Target, a putative thioesterase from Eubacteriales: MSKWYHEKHIVEFNECDPSKTVYNSKYFVWFENSRFAIAEQVQLSSYVEKIAREQGDSIIFPVLEAECKFLLPIPMGTHLILRTKLEKPKAAKLVFKHIATGEFDGKEYAVATTTVGVLSAKNGLHMSLDDNFKKLINDYLES

Starting nanobody, numbered sequentially along the chain: DVQLQASGGGSVQAGGSLRLSCVASQNISSFRSIGWYRQVPGSQRERVALILRSNIDYAGSVEGRFTISRDNAKNSIYLQMNNLKPEDSAVYYCRAFLSGYYWGQGTQVTVSS

Computed backbone of the complex, before any changes:
């Protein structure tokens, strides 16, 4: 069963281009906000601090790839429900799926995927996920 | 840099209540998260309650007893702590997440049996 993070968002005037529909770049801001919210629910910062203290390693999570299918233009003032899920990891990558739907019209405006790596100062990119990190993610997903 | 000032700690008997306050030096409505952590000596700080933009997340040990709230006009958050237990005794810290993580000074909460 998937664990979805939900957030409501009302499209603001300053998010729209002259056609009164959302600029393509603004979708990625919404997706980033949701990813950081999930990272807080996972307690990722506490894990990073523990690794730094206990192993002297520095861990960061760079975005490796982001893609969005813009299914319908989103008009100014649209009430959106933004849904994001973290997929169960199968490699040293965190994959987030995003869906933007209209709260009242039910329309599917966009679907997206963000792939995030794990970068260690000691070991570089493509580090295998350690057992403690896998447990942290799995505990979040099963909660 | 975000500055955070926590207050409202003190001593109370088990079953009592306290209300913590945290004032930020800037508008909190744009923060990615803001909330409360606590720490007993020799332990890592543990999450108590977070406001995640429009969602709220509580540690299981405090759910139903503690309530986090915010007042954007005052750049403040509050933690109403009811039915306090001796195990709630700790230094409580306000933490904000914007571009980075910012911690306030701790405020001591002591719950006697």
């Amino acid at each position: 069963m998937s664990k979805w993070y939900h957030e409501k968002h009302i499209v603001e005037f300053n998010e729209c281009d002259p056609s009164k529909t959302v600029y393509n770049s603004k979708y990625f801001v919404w997706f980033e906000n949701s990813r950081f919210a999930i990272a807080e629910q996972v307690q990722l910062s506490s894990y990073v601090e523990k690794i730094a203290r206990e192993q002297g390693d520095s861990i960061i999570f760079p975005v490796l790839e982001a893609e969005c299918k813009f299914l319908l233009p989103i008009p100014m003032g649209t009430h959106l429900i933004l849904r994001t899920k973290l997929e169960k990891p199968k490699a040293a990558k965190l994959v987030f799926k995003h869906i933007a739907t209209g709260e009242f019209d039910g329309k599917e405006y966009a679907v997206a995927t963000t792939t995030v790596g794990v970068l260690s100062a000691k070991n570089g990119l493509h580090m295998s996920l350690d057992d403690n990190f896998k447990k942290l993610i799995n505990d979040y997903l099963e909660s | 840099d975000v500055q955070l000032q926590a207050s409202g700690g003190g001593s109370v008997q088990a079953g009592g209540s306290l209300r913590l306050s945290c004032v930020a030096s800037q508008n909190i409505s744009s923060f990615r998260s803001i909330g409360w952590y606590r720490q007993v000596p020799g332990s890592q700080r543990e999450r108590v309650a977070l406001i995640l933009r429009s969602n709220i997340d509580y540690a299981g040990s405090v759910e139903g007893r503690f309530t986090i709230s915010r007042d954007n006009a005052k750049n403040s958050i509050y933690l109403q702590m009811n039915n306090l237990k001796p195990e709630d005794s700790a230094v409580y810290y306000c933490r904000a997440f914007l571009s980075g993580y910012y911690w306030g000074q701790g405020t001591q909460v002591t719950v006697s049996s």

All structures and binding outcomes described here were computed, not measured.

## Round 1: R32V+S33G

R32V+S33G, in CDR1, was predicted to impair binding severely relative to the starting design, the first reference. Binder Arg32 had formed a salt bridge with target Glu32 and rested on Phe36, while binder Ser33 hydrogen-bonded to target Glu40. Neither replacement side chain could supply those polar bonds, and no reliable pose emerged. The two edits' effects could not be separated.

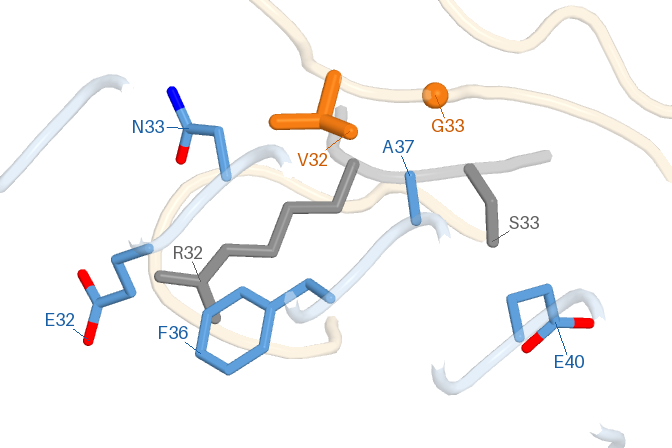
R32V+S33G near target Glu32, Phe36 and Glu40, with old side chains gray, new ones orange and target residues blue. Each close-up shows one of several predicted models, with close polar atoms joined by dashes; some don't hold up in repeat predictions, and the text doesn't count them.

## Round 2: L52A

L52A, in CDR2, ranked far lower than the reference. Binder Leu52 had lain against Glu40 and Gln41 on a target helix, its backbone hydrogen-bonding to Tyr5. The alanine variant could not be placed with confidence, suggesting that a methyl group was too small to fill this space.

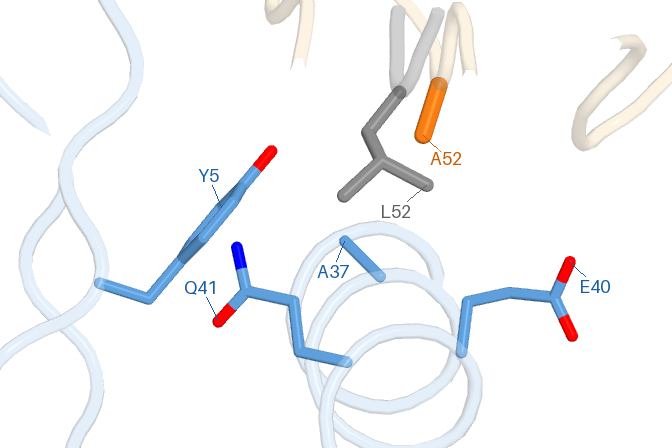
L52A beside target Tyr5, Ala37, Glu40 and Gln41.

## Round 3: R53G

R53G came out far behind in the prediction. Arg53, in CDR2, had touched target Asn33 and formed a salt bridge with Glu7 on a target strand, which glycine only grazed. New hydrogen bonds elsewhere, including one from binder Ser54's backbone to Glu7, apparently could not replace the charge pair.

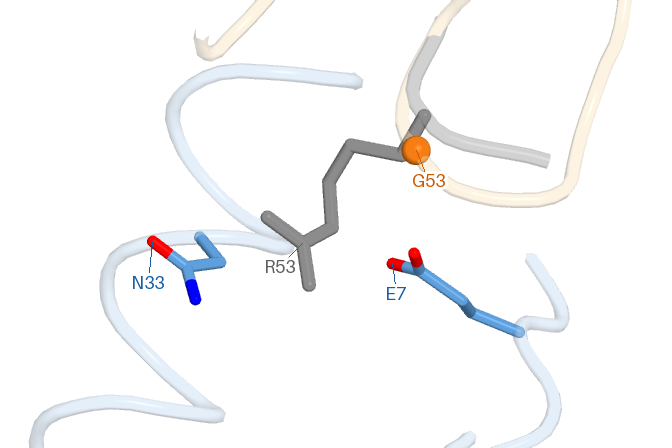
R53G with target Glu7 and Asn33.

## Round 4: N55I

N55I was predicted to destabilize the complex greatly. Asn55, in CDR2, had hydrogen-bonded to target Tyr5 and the backbone of His6. Isoleucine's side chain cannot make such bonds, which may explain why the variant found no dependable pose.

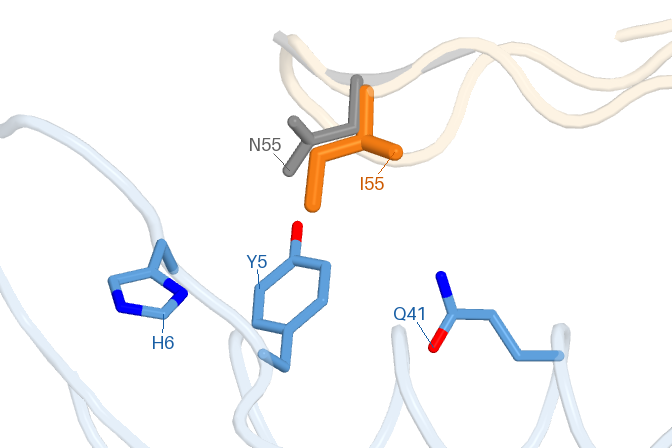
N55I, laid onto the earlier pose, near target Tyr5, His6 and Gln41.

## Round 5: S99R

S99R ranked about level with the reference and was not kept. Neither serine nor arginine at this CDR3 position made lasting contact with the target, so the added charge seemed to have no partner.

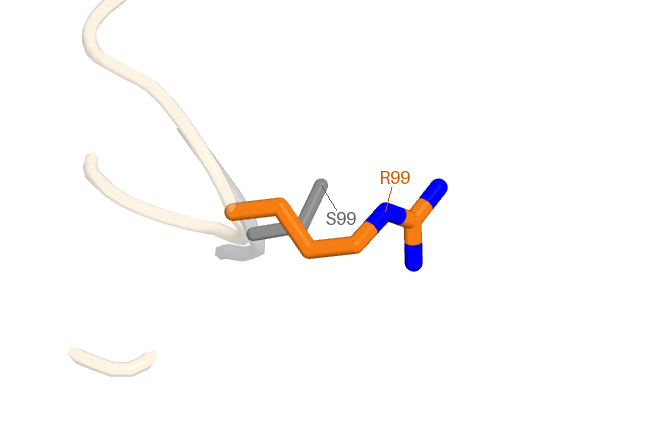
S99R, with no target residue close enough to draw.

## Round 6: L52N

L52N was predicted to weaken binding sharply. Asparagine is close to leucine in size but polar, and the binder's placement became uncertain. Together with L52A, this suggested that the position needed hydrophobic bulk against target Glu40 and Gln41.

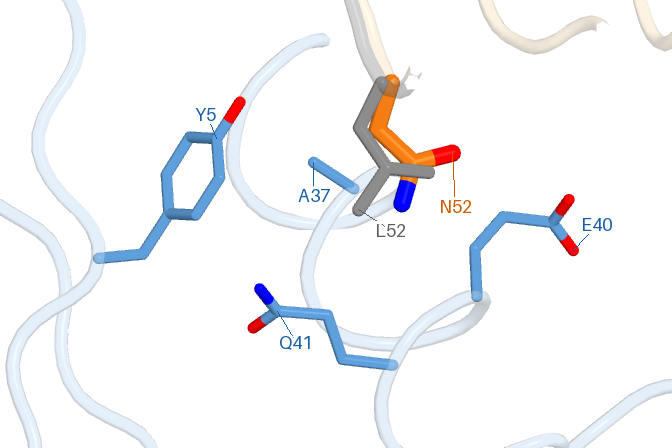
L52N, overlaid on the earlier pose, with target Tyr5, Ala37, Glu40 and Gln41.

## Round 7: R53Y

With R53Y, the design ranked much lower. Tyrosine offered bulk but no positive charge for target Glu7, and no trustworthy pose resulted. Both a tiny and a large neutral residue had now fared poorly here, pointing to the salt bridge as the arginine's likely contribution.

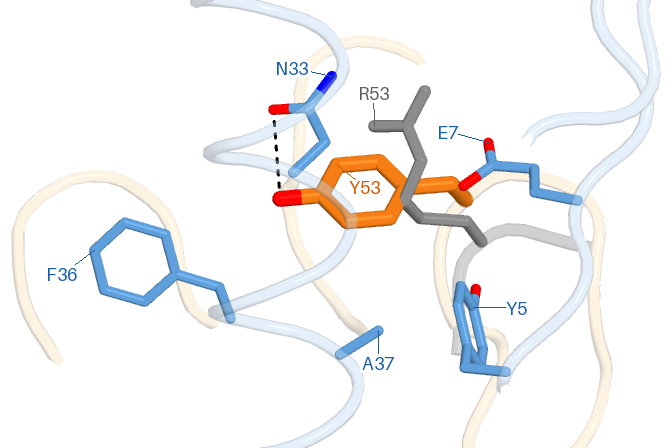
R53Y among target Tyr5, Glu7, Asn33 and Phe36.

## Round 8: S29T+F97Y

S29T+F97Y was predicted to improve binding and became the reference. Position 29, in CDR1, had no steady target contact before or after. In CDR3, Phe97 had packed against target Phe36 and Glu40, and Tyr97 kept the aromatic contact with Phe36.

Elsewhere, binder Arg32 gained a hydrogen bond to target Asn33, and binder Leu52 reached target Ala37. Framework Arg47 traded its bond to target Glu40's backbone for a backbone bond with Gln43. These shifts may have helped, but neither edit was tested alone.

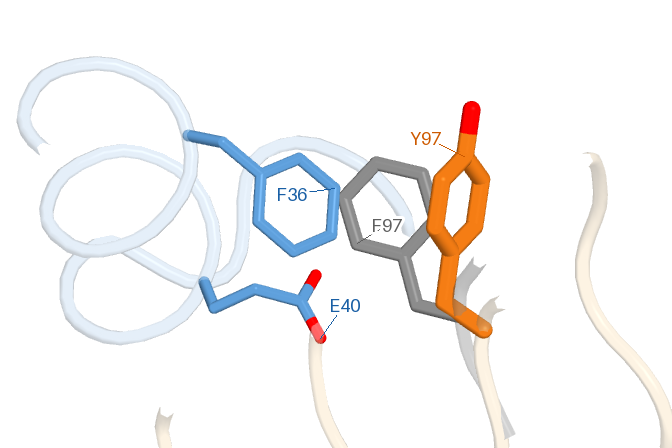
F97Y beside target Phe36 and Glu40.

## Round 9: L52A+R95G

L52A+R95G fell far behind the new reference in the prediction and had no credible pose. It removed both Leu52's packing on the target helix and the bonds from CDR3 Arg95, a salt bridge to target Glu40 and a hydrogen bond to Ser45. Since L52A alone had already ranked far lower, this said little about position 95.

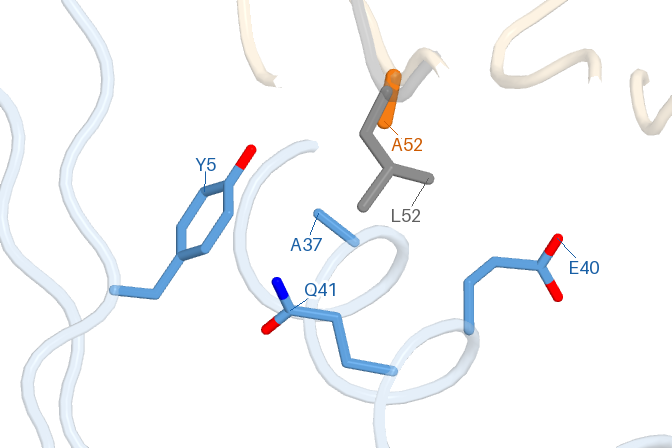
L52A, laid onto the earlier pose, near target Tyr5, Ala37, Glu40 and Gln41.

## Round 10: G100E

G100E was predicted to stabilize the complex and was carried forward. Neither glycine nor glutamate at this CDR3 position touched the target consistently, so the contacts did not explain the gain. Replacing glycine can restrict a loop's flexibility, but that remained conjecture here.

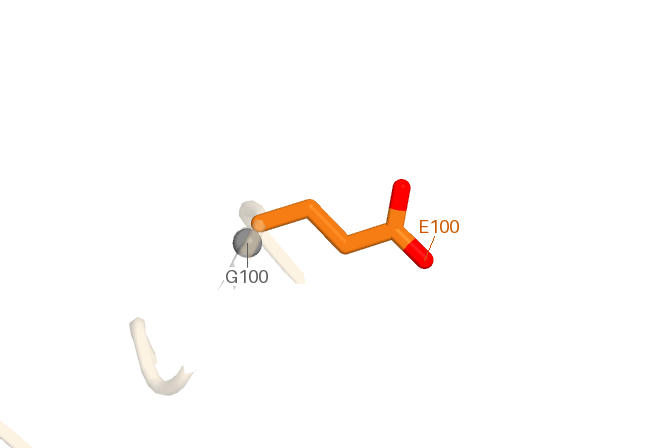
G100E, with no target residue near enough to show.

## Round 11: D57Y

D57Y was predicted to impair binding markedly. Asp57, in CDR2, had hydrogen-bonded to target Gln41, whereas tyrosine only leaned against it. Despite some new contacts elsewhere, binder Leu52 lost its packing on Gln41, and binder Asn55 its packing on target Tyr5. The ring probably crowded a spot suited to a small hydrogen-bond acceptor.

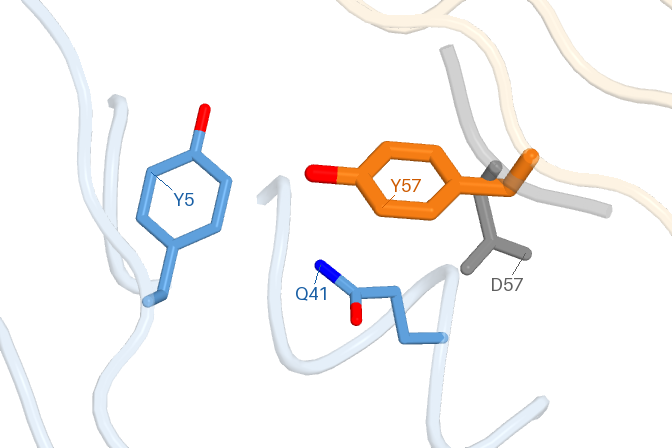
D57Y with target Tyr5 and Gln41.

## Round 12: L52Y+R95K

L52Y+R95K ranked far below the reference. Binder Tyr52 retained leucine's packing and added a hydrogen bond to target Gln41, while binder Lys95 preserved arginine's bonds to target Glu40 and Ser45. However, binder Asn55 lost its packing on target Tyr5 and its bond to the His6 backbone. The larger ring may have displaced CDR2, though neither edit could be singled out.

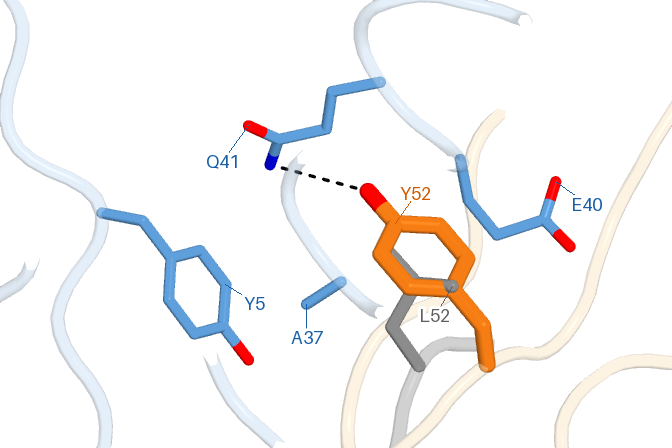
L52Y among target Tyr5, Ala37, Glu40 and Gln41.

## Round 13: R32F

For R32F, the prediction was much weaker binding. The binder's new phenylalanine packed on target Phe36, Ala37 and Glu40 but gave up the salt bridge to Glu32 and the hydrogen bond to Asn33. Neighboring binder Ser33 also lost packing on the helix. Broader nonpolar contact seemed a poor substitute for arginine's polar tip.

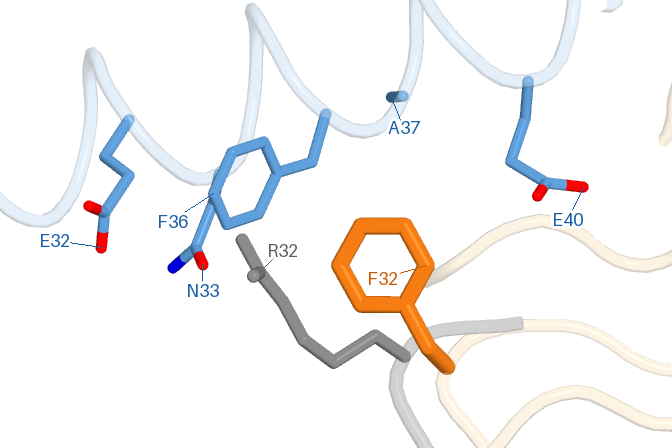
R32F near target Glu32, Asn33, Phe36, Ala37 and Glu40.

## Round 14: L52M

L52M came out a long way behind in the prediction. Methionine still touched target Ala37 and Glu40 but no longer Gln41, and binder Arg32, Ser33 and Asn55 each lost a contact. Hydrophobicity alone thus appeared insufficient, and leucine's branched shape probably mattered too.

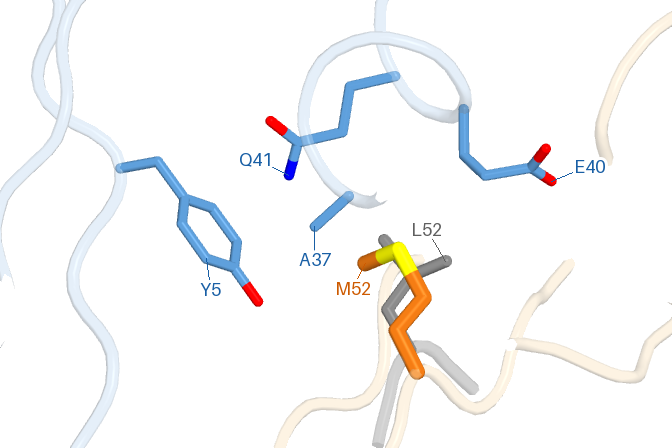
L52M beside target Tyr5, Ala37, Glu40 and Gln41.

## Round 15: R32L

R32L was predicted to destabilize the complex severely, and its pose was unresolved. Like phenylalanine, leucine could not bond to target Glu32 or Asn33, reinforcing the inference that binder position 32 needed more than a nonpolar surface.

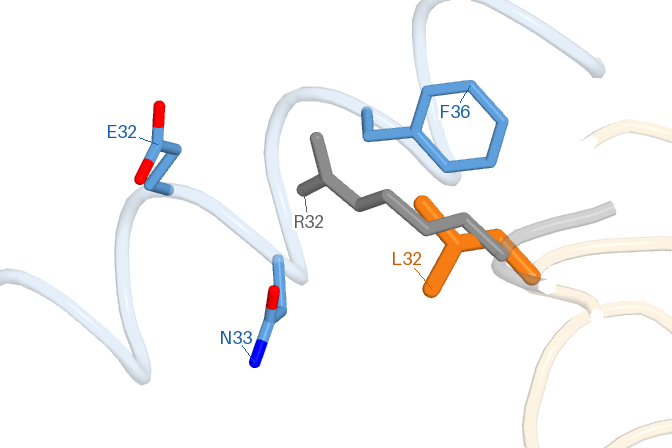
R32L with target Glu32, Asn33 and Phe36.

## Round 16: R95H

R95H was predicted to strengthen binding and became the reference. Binder Arg95 had formed a salt bridge with target Glu40 and a hydrogen bond with Ser45; histidine instead hydrogen-bonded to Glu40 and packed against it. Framework Tyr37 now bonded to Ser45 and the Glu40 backbone and touched target Gln43.

The shorter side chain may have let this framework face approach the target. That apparently outweighed losses elsewhere, including hydrogen bonds from binder Arg32 to target Asn33 and from binder Tyr101 to target Glu40.

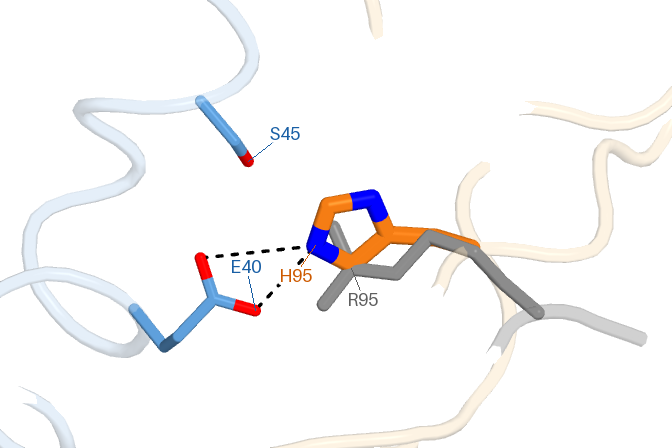
R95H beside target Glu40 and Ser45.

## Round 17: S54Y

S54Y ranked lower than the reference. Ser54, in CDR2, had only brushed target Glu7, and tyrosine packed against it. Yet binder Arg53 lost its salt bridge to that glutamate, and binder Leu52 its packing on target Glu40. The new contact probably cost more than it supplied.

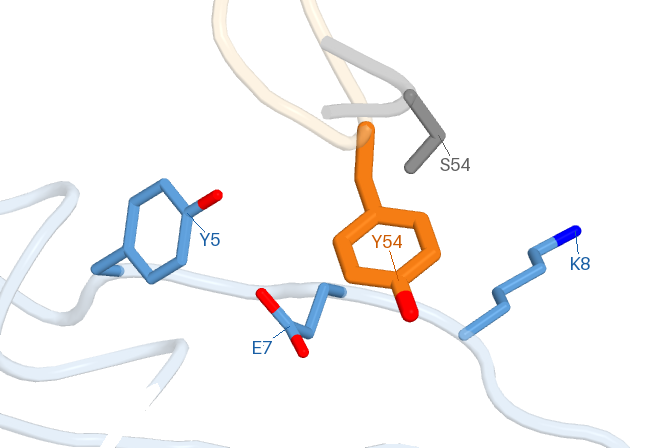
S54Y near target Tyr5, Glu7 and Lys8.

## Round 18: L50K

L50K was predicted to weaken binding greatly. Leu50, in CDR2, had packed on target Glu40. Although lysine could in principle pair with that glutamate, no convincing pose formed, perhaps because this closely packed site could not accommodate a long, charged side chain.

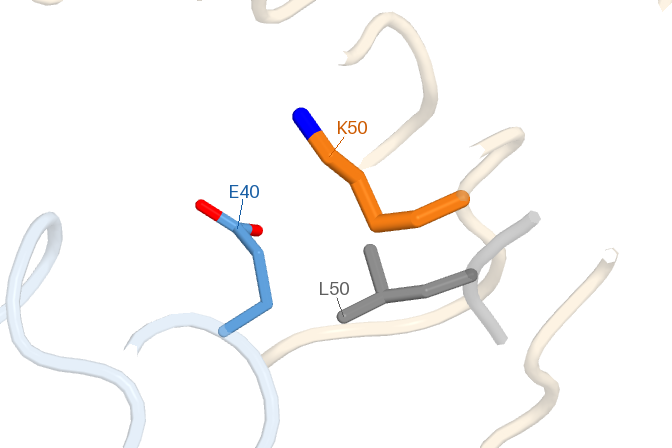
L50K with target Glu40.

## The final design

The best design, from round 16, carried S29T+R95H+F97Y+G100E. It ranked far higher than the start and had a confidently predicted interface.

Final sequence: DVQLQASGGGSVQAGGSLRLSCVASQNITSFRSIGWYRQVPGSQRERVALILRSNIDYAGSVEGRFTISRDNAKNSIYLQMNNLKPEDSAVYYCHAYLSEYYWGQGTQVTVSS

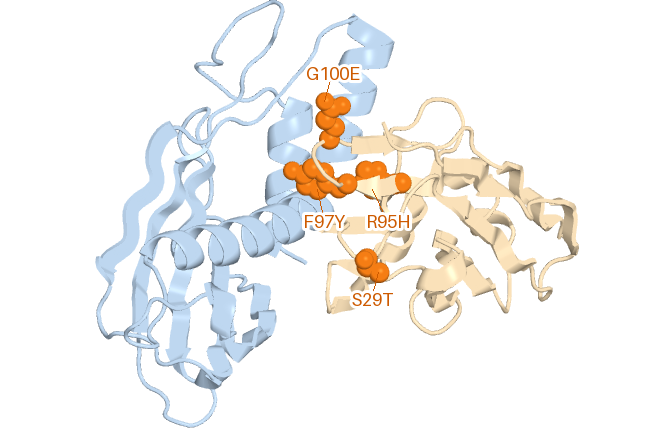
The final complex, with the target pale blue, the binder pale orange and side chains that differ from the start as orange spheres.

## What the predictions favor

The modelled interface centered on target Glu40, hydrogen-bonded by binder Ser33, His95 and Tyr37 and flanked by Leu50, Leu52 and Tyr97. The predictions favored histidine over arginine at binder position 95, and leucine over every alternative tried at 50 and 52. Target Phe36 was covered by the binder's aromatic residue 97 and by Arg32, which outranked nonpolar replacements even though its bonds to Glu32 and Asn33 were absent from the final model.

In CDR2, the predictions favored a positive Arg53 facing target Glu7, a small residue at 54, and short polar side chains at 55 and 57 for target Tyr5, His6 and Gln41. Binder Gln44, Arg45, Arg47, Tyr101 and Trp103 extended the interface, mainly along target Gln43 to Lys50, but were never varied. Glu100 was favored without a clear contact-based reason.

The changes to avoid, by these predictions, were replacing polar anchors with hydrophobic groups, crowding CDR2 with aromatic rings, and putting lysine in place of Leu50 beside target Glu40.